The binder covers a surface made of a helix and a neighbouring strand on an Lrp/AsnC family transcriptional regulator from a Nitrososphaeria archaeon. All structures and outcomes described here are computed, and none has been measured by experiment.

Target sequence: MPVQAYVFIRALKGNANAVLRGVSRIKGVKSARMVTGRYDIVAFIEVESFEEIGKLVASRIHRVRGVQSTETAVVTT

Starting design, an 85-residue minibinder: SDDDEEKDRGRRFVFRLFKVMLKKLLKDPKITPEDRKIAEDLLAIVKRSLKSGEPIDEALFDEVEKKVAELFSRYPGYVIILRNN

This is the structural model for those sequences.
């Protein structure tokens, strides 16, 4: 039962490249890109359960140094 | 411990997600009476757990997660946005 999500990340000023590298290394993050606009990075996530998305977003992504805030769009399938 | 707090933070994020999902489903004109009852019961559990402020019990989380996943397998295609501050 795969869960897909897009995580939109705001990085602290001067931290976007470090956040990109840190987020890209997390298991379950399939890709991450620098973007323009309200957010600095968009990460695409694919995991096997809702519990895994909770750990990934609420804990792992937020523990990357320089992450200010996130917004997550979960797609049910 | 820090690991327990981290797990609970993740579970709370998921329960907040389930709350939004279930509220949206209850407004779906295609929901069956049987599935409406299931969604209402799950929503009550999720809301009570979040309001209590107590750590989410692992067995309760696993049961709710299983039931929500099963329910939404019958109603695919929802896109749910949740801010994690």
């Amino acid at each position: 039962m795969p869960v897909q999500a897009y995580v939109f990340i705001r990085a602290l000023k001067g931290n976007a490249n470090a956040v990109l590298r840190g987020v890209s290394r997390i298991k379950g993050v399939k890709s991450a890109r620098m973007v323009t606009g309200r957010y600095d990075i968009v990460a695409f996530i694919e995991v096997e359960s809702f519990e895994e998305i909770g750990k990934l977003v609420a804990s792992r992504i937020h523990r990357v140094r320089g992450v200010q805030s996130t917004e997550t769009a979960v797609v049910t399938t | 411990s820090d690991d327990d707090e981290e797990k609970d933070r993740g579970r709370r994020f998921v329960f907040r997600l389930f709350k939004v999902m279930l509220k949206k489903l209850l407004k779906d004109p295609k929901i069956t009476p049987e599935d409406r009852k299931i969604a209402e019961d799950l929503l009550a559990i999720v809301k009570r757990s979040l309001k209590s402020g107590e750590p989410i019990d692992e067995a309760l989380f696993d049961e709710v997660e299983k039931k929500v996943a099963e329910l939404f397998s019958r109603y695919p295609g929802y896109v749910i946005i949740l801010r994690n501050n």

Target residues are labelled as such, and all others belong to the binder. Initially, binder helices 1 and 3 meet the target helix around target F50 and E51, while the binder's C-terminal strand pairs with target T70 to T76. Each round edits the best design so far, called the parent.

Round 1 combines E6Y, M21N and Y78T. In the parent, E6 rests against target S59, M21 touches target F50, and Y78 pairs with target T76. Were the binder to take on these edits, the predicted result would be a large loss of binding. No reliable pose emerges, so the damage cannot be traced to a particular contact.

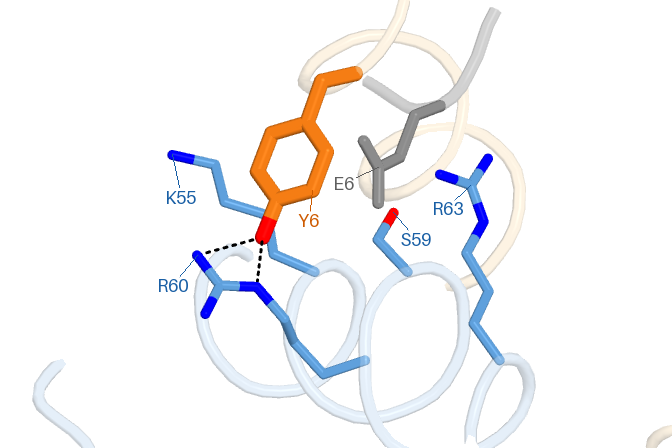
E6Y near target S59 and R63, with the old side chain gray, the new one orange and target residues blue. Only one of the repeated predictions is pictured each time, with dashes for its possible hydrogen bonds; some don't hold up in repeat predictions, and the text doesn't count them.

Round 2 makes V14E and L17I in helix 1, where both original residues contact target F50 and L17 also reaches target V74. As a result, predicted affinity decreases sharply. The variant cannot be placed with confidence, but a carboxylate at position 14 would plausibly be a poor neighbour for the nonpolar target ring.

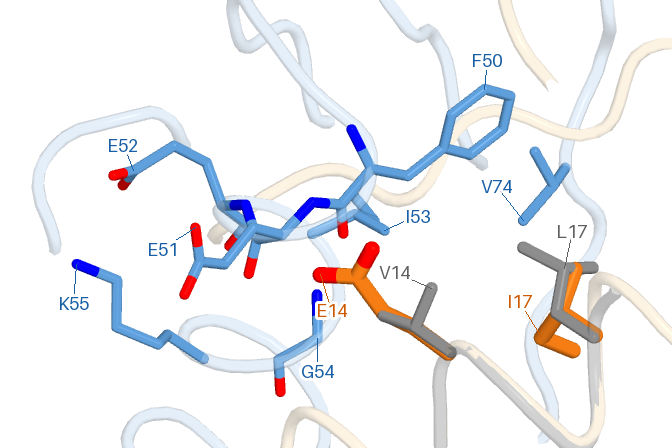
V14E and L17I, laid onto the parent's pose, near target F50, E51 and V74.

Round 3 pairs A69W in helix 3 with N85H at the C-terminus. A69 grazes target M1 and F50, and N85 grazes target H62. All told, the variant is predicted to bind more weakly. W69 lies against target F50 and R83 gains a salt bridge to target E71, while N84 leaves target V57. These mostly added contacts do not explain the decline, and the starting design remains the parent.

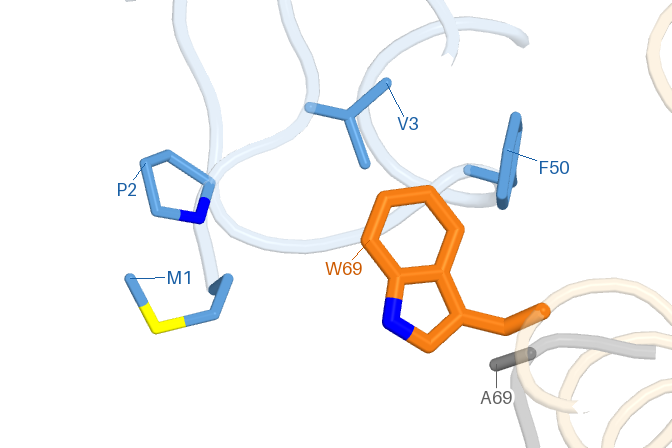
A69W beside target M1, V3 and F50.

Round 4 introduces G10S and I81T. G10, in helix 1, only brushes target G54, K55 and A58, while I81 lies on target E71 and A73. The predicted annotation is affinity-enhancing, and both edits are carried forward. S10 nestles against target G54 and K55 and hydrogen-bonds to their backbone. T81 keeps the isoleucine's partners, although R11 loses its salt bridge to target E51 and N84 its contact with target V57. A small hydroxyl group probably suits the backbone exposed at the target glycine, but neither edit is tested alone.

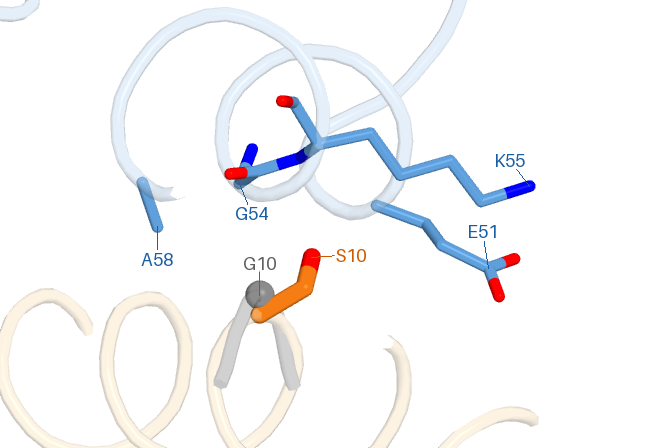
G10S facing target G54, K55 and A58.

Round 5 alters the strand with I80W, L82T and N84H. The original residues pair through their backbones with target V74, T72 and T70, respectively, and N84 also contacts target H62. Set against the parent, the modelled affinity comes out far behind. H84 stays paired, but W80 merely leans on target A73 and T82 hardly reaches the target. Lost backbone pairing at these two positions is the likely cause.

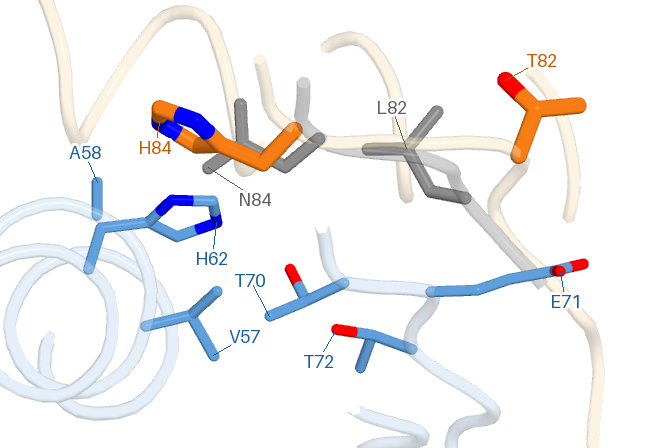
N84H and L82T near target H62, T70 and T72.

Round 6 brings E6V, G77Y and Y78S. E6 now hydrogen-bonds to target S59 and forms a salt bridge with target R63, while G77 and Y78 pair with target T76. Computed binding is much weaker than that of the parent. V6 makes neither polar interaction, and Y77 and S78 still reach target T76 but lose the backbone-to-backbone bonds. Both sites may contribute.

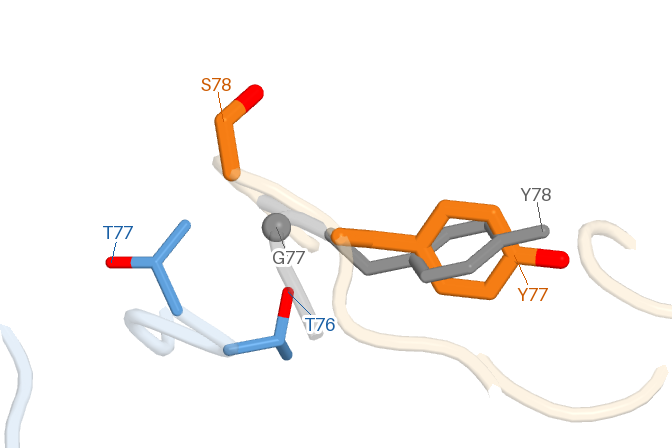
G77Y and Y78S beside target T76 and T77.

Round 7 places R9M, V14I and F18L in helix 1. R9 skims target A58, whereas V14 and F18 press against target F50. Were the binder to adopt these edits, a severe loss of binding would be expected. The pose is too uncertain to read. Since the replacements are all hydrophobic, side-chain shape may matter around target F50.

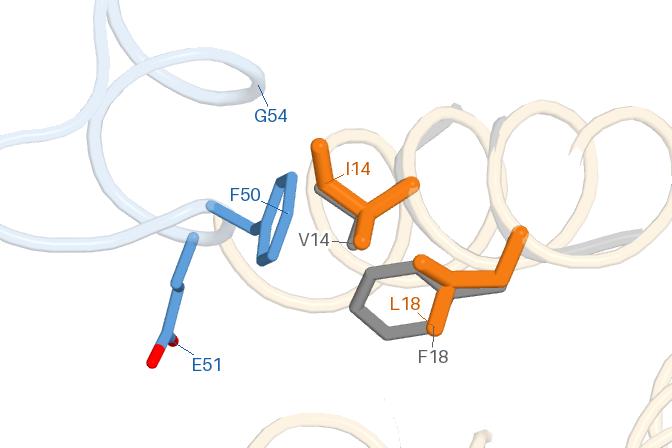
V14I and F18L near target F50, E51 and G54.

Round 8 tests F72I and Y78Q. F72, in helix 3, makes glancing contact with target T76, which Y78 both pairs with and lies against. With these edits, predicted affinity decreases. I72 has no lasting contact, and Q78 retains packing and a hydrogen bond but loses its backbone pairing. Tyrosine, which favors strand geometry, may hold this end in register better.

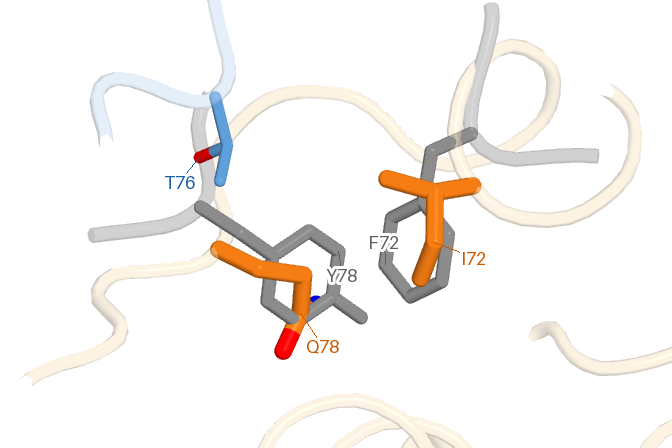
Y78Q and F72I around target T76.

Round 9 combines K7R, R11Y and N84Y. K7 and R11, in helix 1, have no stable target partner, while N84 contacts target H62 and pairs with target T70. Altogether, the variant is predicted to bind more strongly, and it becomes the parent. Y84 keeps the pairing and lies against target A58 and H62, although F13 loses contact with target A58. Y11 brushes target E51, and R7 remains free. The ring at position 84 may help by covering more of the target helix, though its contribution is not isolated.

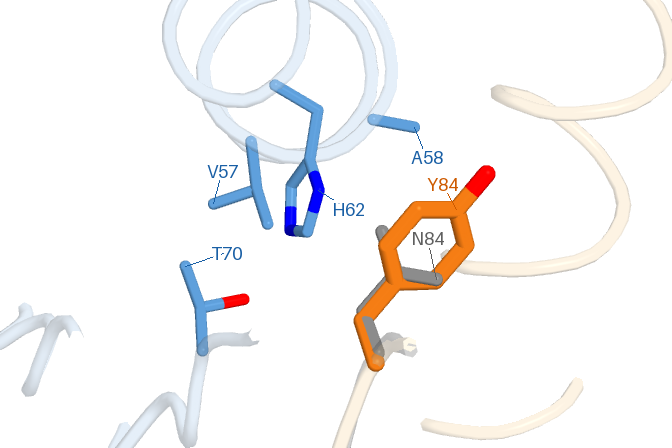
N84Y among target A58, H62 and T70.

Round 10 makes T32S in a loop and D62K and S73K in helix 3. T32 and S73 lack persistent contacts, and D62 sits near the similarly charged target E51. The computed annotation is affinity-enhancing, and all three edits pass into the parent. K62 forms a salt bridge with target E51, K73 reaches target M1, and F13 regains target A58, while S32 stays unengaged. Turning repulsion into attraction is a plausible explanation, although the other edits may share the credit.

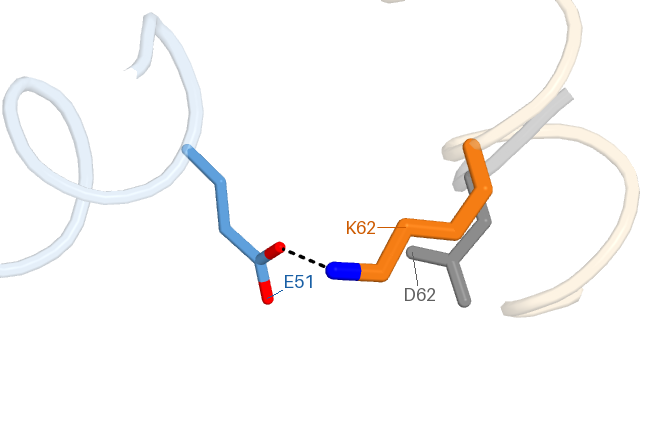
D62K opposite target E51.

Round 11 introduces A69S, L82D and Y84L. A69 lightly touches target M1 and F50, L82 pairs with target T72, and Y84 engages target A58, H62 and T70. Predicted affinity falls far behind the parent's. Neither D82 nor L84 holds a steady contact, and L17 leaves target F50. The strand's end appears to detach, perhaps because aspartate is a poor strand former.

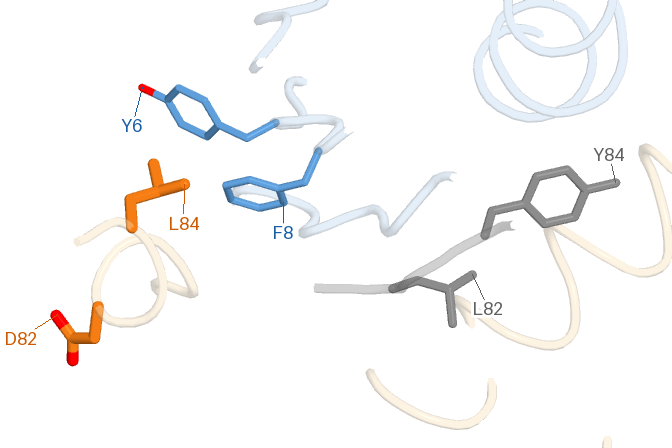
Y84L and L82D, with the parent laid onto the new pose, near target Y6 and F8.

Round 12 brings R9M, M21L and A69W. M21 rests on target F50, while R9 only grazes target A58, as A69 does target M1 and F50. The variant's modelled binding is far weaker than the parent's. M9 settles on target A58 and W69 on target M1, V3 and F50, but L17 and L21 lose target F50, and G77 loses its pairing with target T76. Both variants containing W69 fare worse, suggesting that its bulk disturbs the fit, though the shorter reach of L21 may also matter.

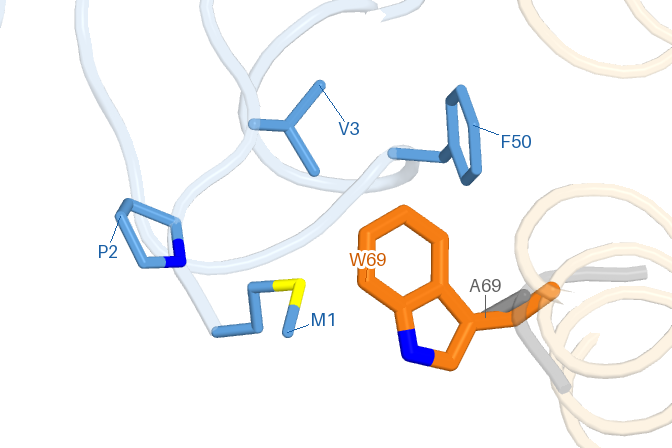
A69W with target M1, P2, V3 and F50.

Round 13 tests V14A, P76V and L82D. V14 contacts target F50, the loop residue P76 touches target T77, and L82 pairs with target T72. Were these edits adopted, predicted binding would drop steeply. A14 and V76 keep only marginal contact, D82 has no stable partner, and Y78 loses its pairing with target T76. Both the hydrophobic cluster and the strand seem to loosen.

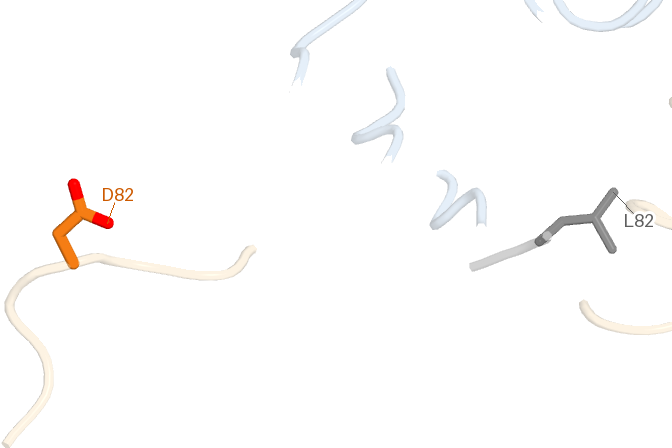
L82D, with the parent laid onto the new pose and no target residue near enough to draw.

Round 14 combines E65R, I80V and L82Q. E65, in helix 3, touches target F50 and hydrogen-bonds to the backbone of target F50 and E51, while I80 and L82 pair with the target strand. As a result of the edits, expected affinity decreases greatly, and no dependable pose is found. Despite the nearby negative charge, glutamate may cap the exposed amides at the start of the target helix, which arginine cannot do. The strand edits could equally be responsible.

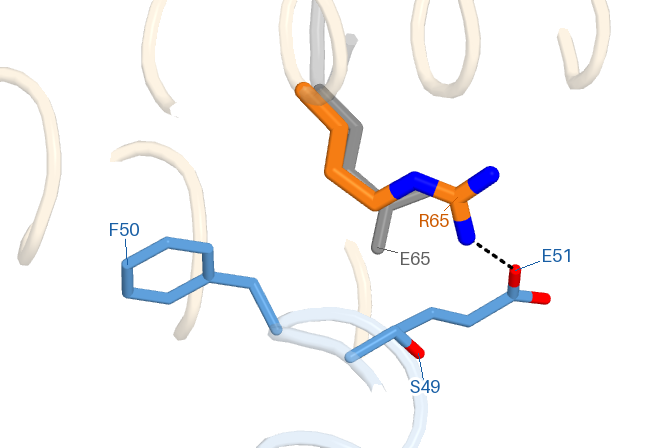
E65R near target S49, F50 and E51.

Round 15 makes K73M, Y78E and R83L. K73 lies on target M1, Y78 pairs with target T76, and R83 skims target T70 and E71. All told, the variant binds more weakly in the prediction. M73 and L83 preserve their predecessors' contacts, but E78 loses its hydrogen bonds to target T76. Fraying at this end of the strand is again a likely reason.

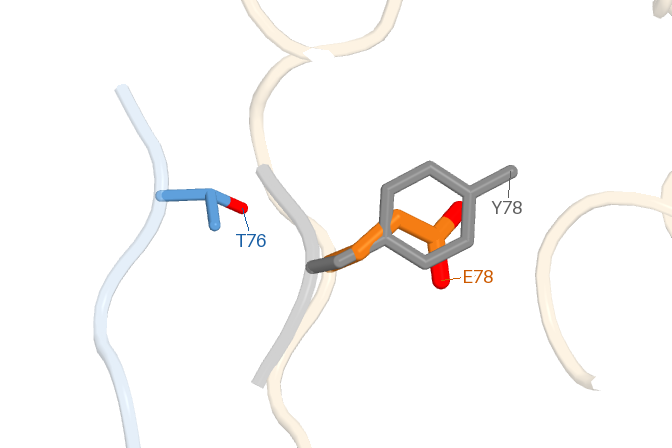
Y78E beside target T76.

Round 16 introduces E6D, E65F and L82E. E6 engages target S59 and R63, E65 bonds to the backbone of target F50 and E51, and L82 pairs with target T72. The predicted annotation is strongly affinity-reducing. Without a trustworthy pose the cause stays open, although phenylalanine cannot accept the hydrogen bonds that E65 does, and aspartate shortens the reach of position 6.

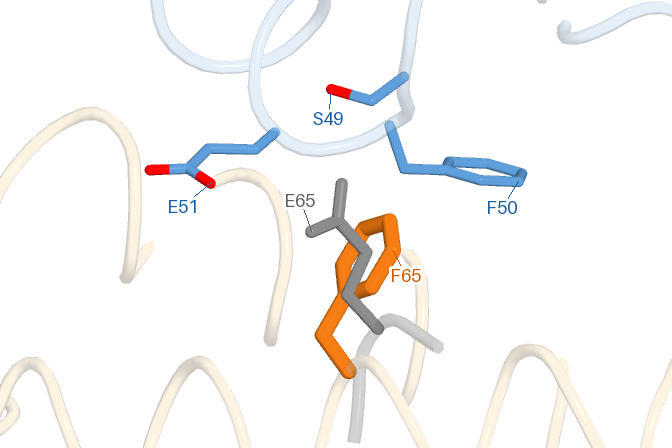
E65F near target S49, F50 and E51.

The best design overall comes from round 10 and carries K7R, G10S, R11Y, T32S, D62K, S73K, I81T and N84Y. It is predicted to bind far better than the starting design, with a confidently modelled interface.

Final sequence: SDDDEERDRSYRFVFRLFKVMLKKLLKDPKISPEDRKIAEDLLAIVKRSLKSGEPIDEALFKEVEKKVAELFKRYPGYVITLRYN

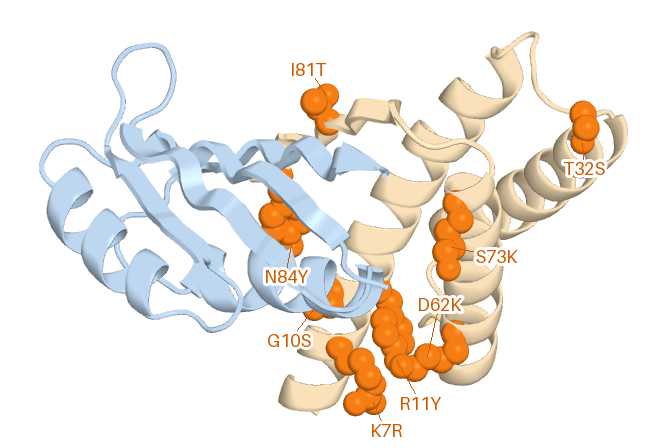
The whole final complex, with the target pale blue, the binder pale orange and side chains that differ from the start as orange spheres.

The predictions favor a binder that surrounds target F50 with closely fitting hydrophobic side chains (V14, L17, F18 and M21) and keeps its strand paired from target T70 to T76. Along that strand they favor G77, Y78, I80 and L82, with tyrosine at position 84 to cover target A58 and H62. Although the pairing runs through the backbone, every variant replacing Y78 or L82 fares worse. Along the target helix, the favored polar residues are a small hydrogen-bonding S10, a positive K62 opposite target E51, E6 near target S59 and R63, and E65 at the helix's exposed start.

The predictions disfavor polar or acidic replacements at positions 78 and 82, reshaping the cluster around target F50, removing E6 or E65, and tryptophan at position 69, even where it adds contacts. Because edits always come in groups, each of these single-position preferences remains an inference.